Researcher: The target is a polyketide cyclase/dehydrase from Actinomycetota: MATLRSELAIAKPADVVWSVVVDDPIESWFPLIASSAVEGTSRTIVLQDGTKVEERIVTRDSTLRRFQYQIVGGDLPVESHLGTVDVIETSPTSSLVVYSTEIAPDAIGDVMGPAIAESLSGIRDRLE

The starting nanobody, numbered sequentially rather than by an antibody scheme, is: EVQLVESGGGVVQPGGSLRLSCAASGFTFSEYAMSWVRQAPGKGPEWVSSITPSGLIILYADSVKGRFTISRDNSKNTLYLQMNSLRPEDTALYYCAKEKGKPGNYDYSSQGTLVTVSS

Computed backbone of the complex, before any changes:
């Protein structure tokens, strides 16, 4: 089990940053992802090389500004996974975004770590 | 009919090398992630390595990192595992599998080829 975390300060109000996380298609800010489709709590992901990942959205809490999801199927050898994106208000005009991942087997963490760090920059870049 | 046929197993001394091949037919090989899995005598299956359709993502179990190299040739519908610096604990039945999410949840798997590492 790998445990991963990246964080990035973004000079935007928390609700603005939160709307990117929950309202925008994930491929608009997550570079490894080519496309996505959401139906209810199910999300289908296609990576840049056509690799398919099936996910379940397990938390969408606008009070906490916390979004959590799990990989539940697809083409990667995932034993267990929980991804967490938190948007924390640090001032009326600034936020801290924390992207945490618990994932097994540990080997997937080597790909996921750089990917989640790059996705935080993607969120910031989309808002600037 | 989906078929996965592996080859390249055998007996080697510690520190030796082997190259396993897995020939695929009956499906569009280039569209699927592929895995190598091994099962030592008296043990459950152990995931070894996976490769996505284009090789964008390549994964190794910690026990084989730096010693094993997975590759694929989509024009020949063939998956490979180059095994270097072999150790006695690598002794197992090795088989290739068409990936379907979690380790051990494969659409199809081959029969396996035995690798024995012993002095």
């Amino acid at each position: 089990m790998a445990t991963l975390r990246s964080e990035l300060a973004i000079a935007k109000p928390a609700d603005v940053v939160w709307s990117v996380v929950v309202d925008d298609p994930i491929e608009s800010w997550f570079p490894l992802i080519a496309s996505s489709a959401v139906e209810g709590t199910s999300r289908t992901i296609v990576l840049q090389d056509g690799t398919k990942v099936e996910e379940r959205i397990v938390t969408r809490d606008s009070t906490l500004r916390r979004f959590q999801y799990q990989i539940v199927g697809g083409d990667l050898p995932v034993e267990s996974h929980l991804g967490t994106v938190d948007v924390i208000e640090t001032s009326p005009t600034s936020s801290l975004v924390v992207y945490s991942t618990e994932i097994a087997p540990d080997a997937i963490g080597d790909v996921m770590g750089p990917a989640i760090a790059e996705s935080l920059s993607g969120i910031r870049d989309r808002l600037e | 009919e989906v078929q996965l046929v592996e080859s390249g197993g055998g007996v080697v001394q510690p520190g030796g090398s082997l190259r396993l091949s897995c020939a695929a037919s009956g499906f569009t090989f280039s569209e699927y992630a592929m895995s190598w899995v091994r099962q030592a005598p008296g043990k459950g299956p152990e995931w070894v390595s996976s490769i996505t359709p284009s090789g964008l993502i390549i994964l190794y179990a910690d026990s084989v990192k730096g010693r094993f190299t997975i590759s694929r040739d989509n024009s020949k519908n063939t998956l490979y595992l180059q095994m270097n610096s072999l150790r006695p604990e690598d002794t197992a039945l090795y088989y290739c599998a068409k990936e379907k999410g979690k380790p051990g949840n494969y659409d199809y798997s081959s029969q396996g080829t035995l690798v024995t590492v012993s002095s």

Modeller: All structures and binding effects here are computed predictions, not measurements.

Researcher: The binder's Glu99 rests against the target's Asp75. What impact does E99L have on binding strength?

Modeller: Predicted strength is essentially unaffected, so Glu99 stays. Leucine touches target Asp75 and Leu76, while binder Pro103 loses contact with target Pro77. The gain and loss may cancel.

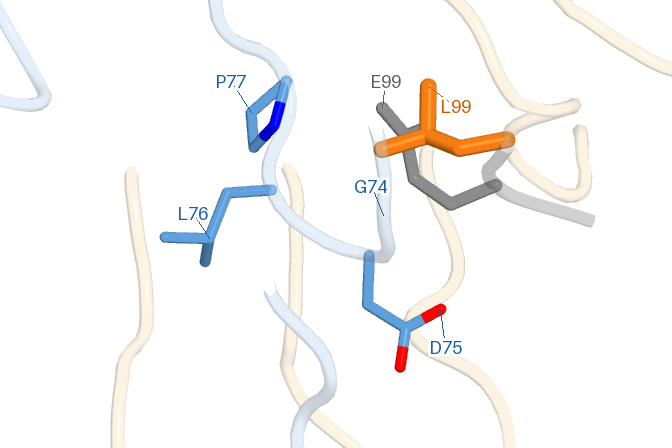
E99L beside target Asp75 and Leu76, with the old side chain gray, the new one orange and target residues blue. Here and below, any dashes link polar atoms that lie close in one sampled model; the text counts only contacts that most of the models share.

Researcher: Binder Leu56 touches target Asp49, and binder Lys102 touches target Val78. In what direction, if any, would L56T with K102F move binding?

Modeller: Downward, in the prediction. No reliable bound arrangement emerges, so contacts cannot tell us which substitution is responsible.

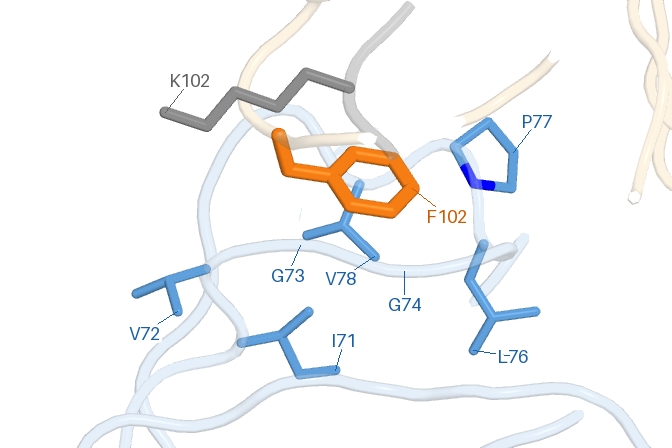
K102F near target Leu76, Pro77 and Val78.

Researcher: Binder Thr52 hydrogen-bonds to target Asp49 and touches Thr51, while binder Ile57 meets target Val111. How would you characterise T52K with I57L?

Modeller: Predicted binding is impaired, and the starting design stands. The binder's placement is uncertain. A long lysine may be unable to reproduce threonine's close hydrogen bond, but the leucine could also matter.

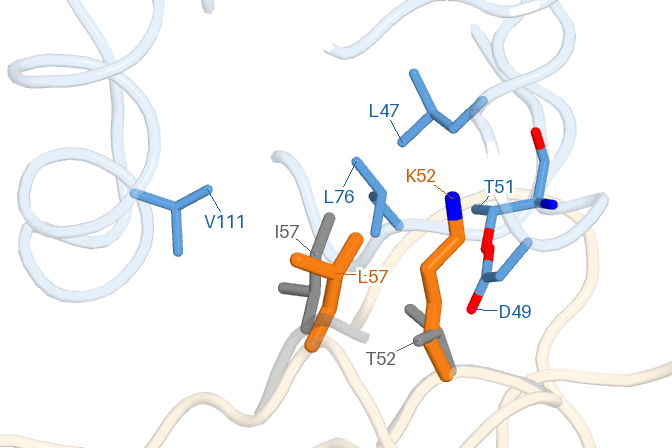
T52K and I57L overlaid on the earlier pose, near target Asp49, Thr51 and Val111.

Researcher: Binder Pro53 lies against target Thr51, and binder Ser54 hydrogen-bonds to target Asp49 through backbone and side chain. What is the impact of P53Y with S54K?

Modeller: Predicted binding strength increases greatly, making this the best design so far. Tyr53 makes backbone hydrogen bonds to target Asp49 and Thr51, lies against Gly50, Thr51 and Asp75, and hydrogen-bonds to Asp75. Lys54 keeps the backbone bond to Asp49, and binder Gly55 and Leu56 add their own, with Leu56 also reaching target Leu47. Binder Trp47 loses target Pro77 and Pro105, and binder Asp62 is no longer near the like-charged target Asp106.

Proline restricts the backbone and has no amide hydrogen, so replacing it may let the loop settle around Asp49, though this pair alone cannot apportion credit.

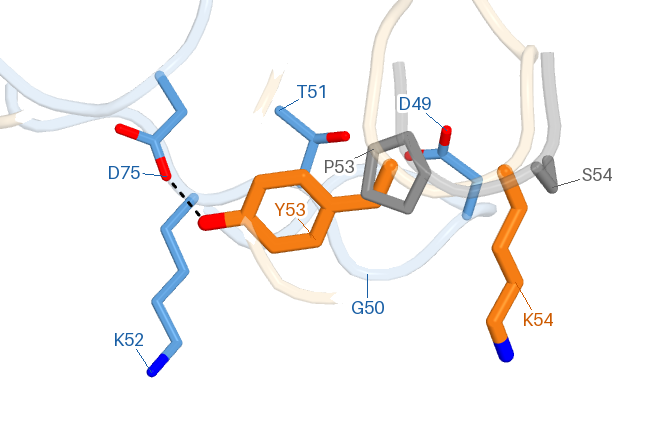
P53Y and S54K beside target Asp49, Thr51 and Asp75.

Researcher: Binder Ser50 and Leu59 both touch target Pro77, and the leucine also meets target Ala107 and Ile108. Which way, if any, would S50T with L59K move binding?

Modeller: Sharply downward, by prediction, with no dependable pose. Putting a charge on that nonpolar patch is a plausible cost, although threonine's extra methyl could also crowd Pro77.

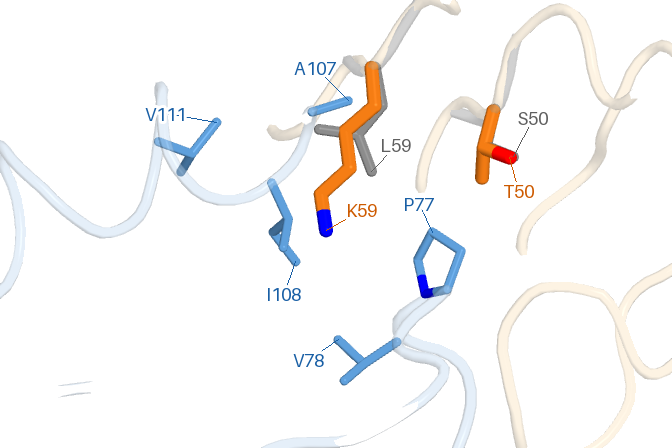
S50T and L59K overlaid on the earlier pose, near target Pro77, Ala107 and Ile108.

Researcher: Binder Leu56 now nestles among target Leu32, Leu47, Gln48 and Asp49, while binder Glu99 only grazes target Asp75 and Pro77. Characterise L56N with E99H.

Modeller: Modelled binding is severely impaired, and no clear placement emerges. Polar asparagine probably suits the target's two leucines poorly, but the histidine's share is unknown.

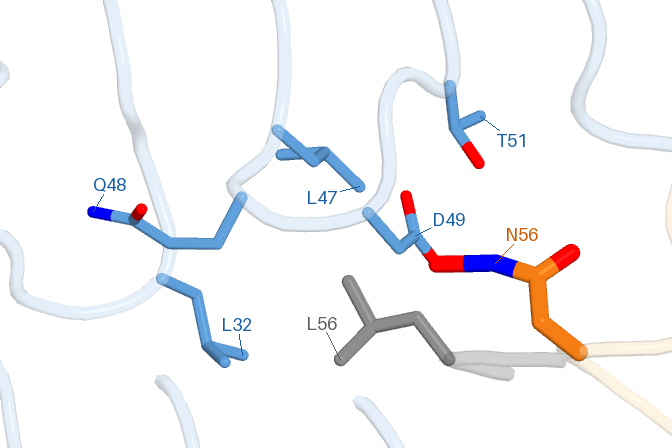
L56N among target Leu32, Leu47, Gln48 and Asp49.

Researcher: Binder Gly101 shares a backbone-to-backbone hydrogen bond with target Gly74. What does G101H do to binding strength?

Modeller: It is predicted to be about the same, so glycine stays. Histidine keeps that bond and both touches and hydrogen-bonds to target Asp75, which also gains a backbone bond from binder Ala33. The contacts don't explain why these additions bring no benefit.

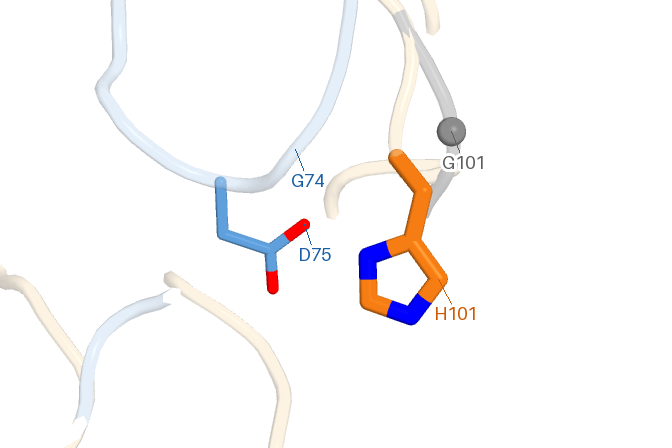
G101H beside target Gly74 and Asp75.

Researcher: Binder Leu59 covers target Pro77, Ala107 and Ile108, and binder Pro103 touches target Val78. Where would L59I with P103L take binding?

Modeller: Upward, in the prediction, and both join the best design so far. Ile59 keeps the same partners. Leu103 spreads across target Pro77, Val78, Glu79 and Pro105 and forms a backbone-to-backbone hydrogen bond with Val78. Leucine's reach and free amide hydrogen are a likely explanation, though neither substitution is tested alone.

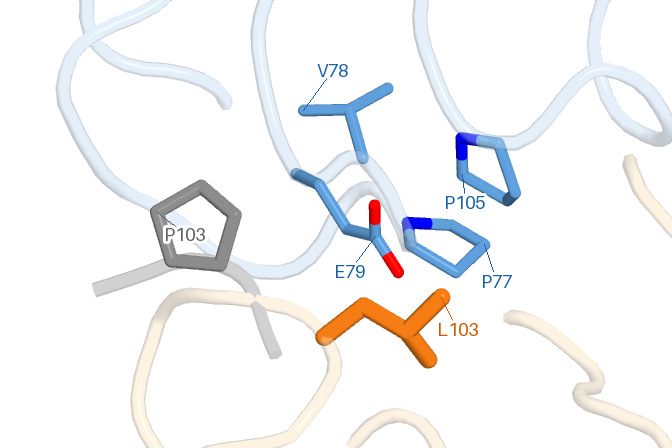
P103L near target Pro77, Val78, Glu79 and Pro105, with the old binder overlaid on the new pose.

Researcher: Binder Gly101 still bonds to the backbone of target Gly74. What is the outcome of G101S?

Modeller: Computed binding is essentially unchanged, and glycine is retained. Serine preserves the bond and adds contact with target Gly73. The backbone probably supplies the useful interaction here.

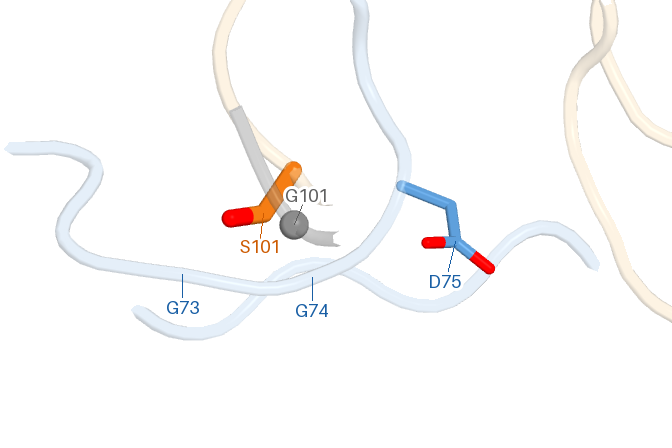
G101S beside target Gly73, Gly74 and Asp75.

Researcher: Binder Ile57 sits against target Leu76 and Val111, and binder Gly101 has its bond to target Gly74. What impact does I57G with G101Y have?

Modeller: Predicted strength decreases greatly, leaving no trustworthy pose. Glycine removes a side chain from a hydrophobic patch, and tyrosine may be too bulky for its site. Either could account for the drop.

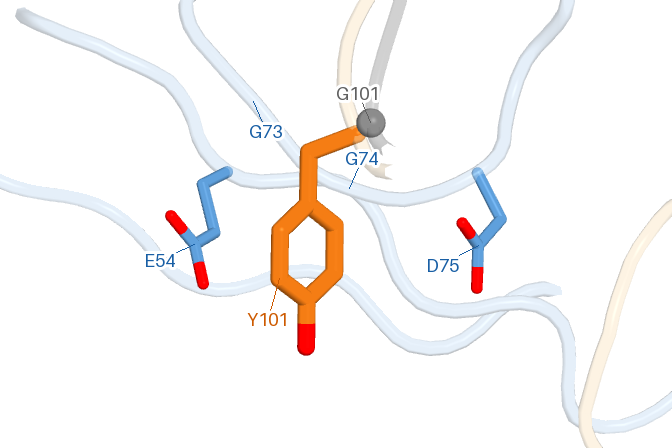
G101Y overlaid on the earlier pose, near target Gly73, Gly74 and Asp75.

Researcher: Binder Leu56 contacts target Leu32, Leu47, Gln48 and Asp49. In what direction, if any, would L56R alone move binding?

Modeller: Steeply downward, as modelled, with no well-defined complex. Although Asp49 offers an opposite charge, the side chain seems to be needed for nonpolar contact with the target's leucines. That also fits the losses in the designs carrying threonine or asparagine here.

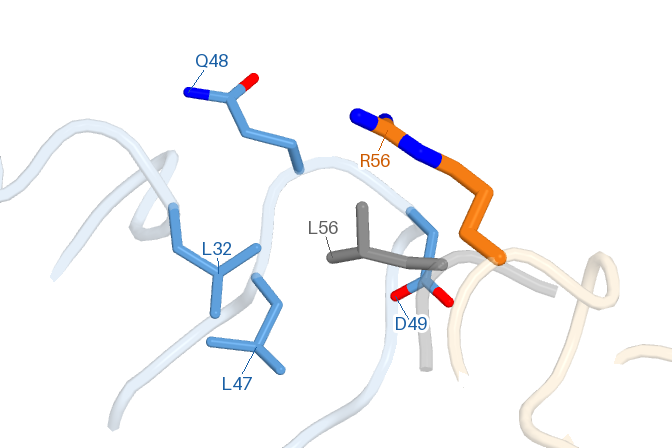
L56R among target Leu32, Leu47, Gln48 and Asp49.

Researcher: Binder Tyr53 has backbone bonds to target Asp49 and Thr51, plus a hydrogen bond to Asp75. Characterise Y53L.

Modeller: Predicted binding is impaired. Leucine keeps the backbone bonds and still touches target Gly50 and Thr51, but loses Asp75 entirely, presumably because it is shorter and has no hydroxyl.

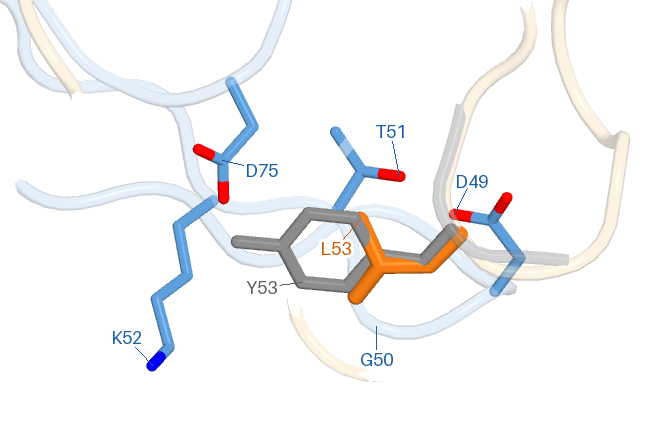
Y53L near target Asp49, Gly50, Thr51 and Asp75.

Researcher: With that same tyrosine bridging target Asp49, Thr51 and Asp75, how does Y53H affect binding strength?

Modeller: Computed strength decreases greatly, so Tyr53 stays. Histidine keeps the Asp75 hydrogen bond and gains one to the backbone of target Gly50, but the backbone bonds to Asp49 and Thr51 disappear. Binder Leu103 also loses target Pro77 and Pro105. Perhaps the smaller ring reaches Asp75 only by shifting the binder, whereas tyrosine spans both sites.

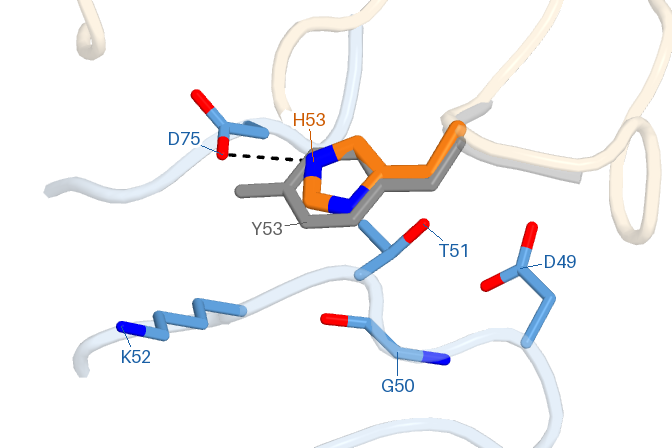
Y53H near target Asp49, Gly50, Thr51 and Asp75.

Researcher: Binder Tyr32 just brushes target Asp75. Which way, if any, would Y32A move binding?

Modeller: Upward, by prediction, giving a new best design so far. Alanine makes no consistent target contact, so the contacts don't explain the gain. Removing a bulky ring might give neighbouring loops room to settle.

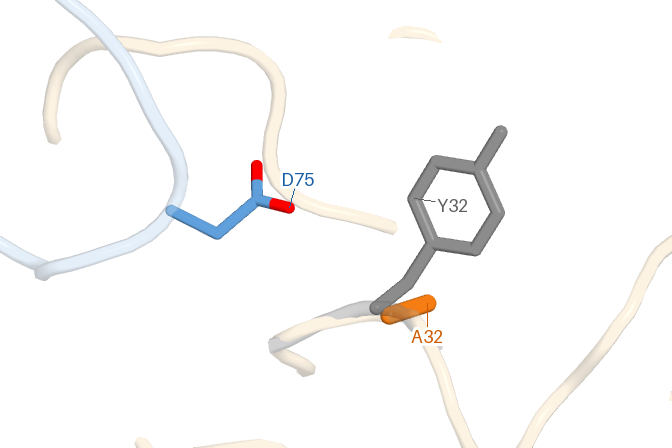
Y32A with target Asp75.

Researcher: Binder Lys54 lies against target Asp49 and makes a backbone hydrogen bond to it. What is the outcome of restoring serine with K54S?

Modeller: Modelled binding is impaired, so lysine stays. Serine keeps the backbone bond but loses the packing, and binder Gly55 loses its bond to Asp49. Lysine thus appears to contribute in its own right, perhaps by steadying the loop against that acidic residue.

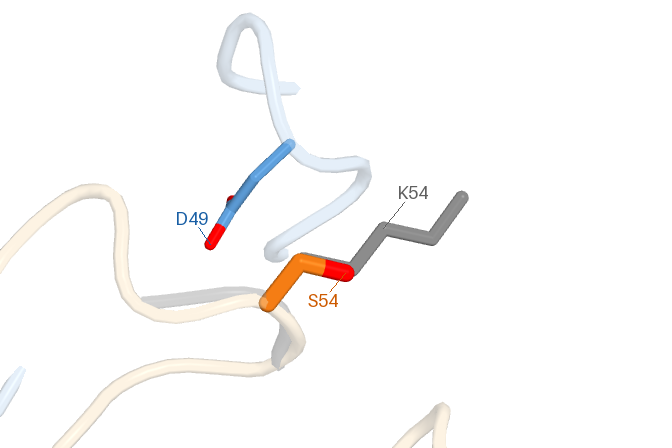
K54S beside target Asp49.

Researcher: Which design is best overall?

Modeller: The one carrying Y32A, P53Y, S54K, L59I and P103L. It is predicted to bind far better than the start, with a confidently modelled interface: EVQLVESGGGVVQPGGSLRLSCAASGFTFSEAAMSWVRQAPGKGPEWVSSITYKGLIIIYADSVKGRFTISRDNSKNTLYLQMNSLRPEDTALYYCAKEKGKLGNYDYSSQGTLVTVSS

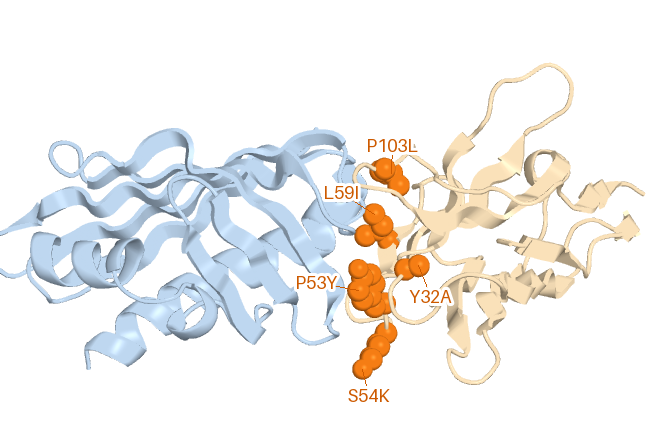
The whole final complex, with the target pale blue, the binder pale orange and side chains that differ from the start as orange spheres.

Researcher: What does this target want from a binder?

Modeller: The predictions favor a binder loop, from Thr52 to Leu56, that surrounds target Asp49 with hydrogen bonds, mostly from its backbone. Within it they prefer tyrosine at 53, bridging to target Asp75, and lysine at 54.

They also favor aliphatic side chains on the target's nonpolar patches: binder Leu56 on target Leu32 and Leu47, binder Ile57 on target Leu76 and Val111, binder Ile59 on target Pro77, Ala107 and Ile108, and binder Leu103 around target Val78. Backbone bonds from binder positions 101 and 103 to target Gly74 and Val78 accompany these, as does an untested salt bridge from binder Lys65 to target Asp110.

On the binder's side, alanine is preferred to tyrosine at 32, position 99 tolerates leucine, and 101 tolerates serine or histidine. The predictions argue against arginine at 56, leucine or histidine at 53, and serine at 54. Less certainly, since these came in pairs, they disfavor small polar residues at 56, lysine at 52 or 59, and glycine at 57.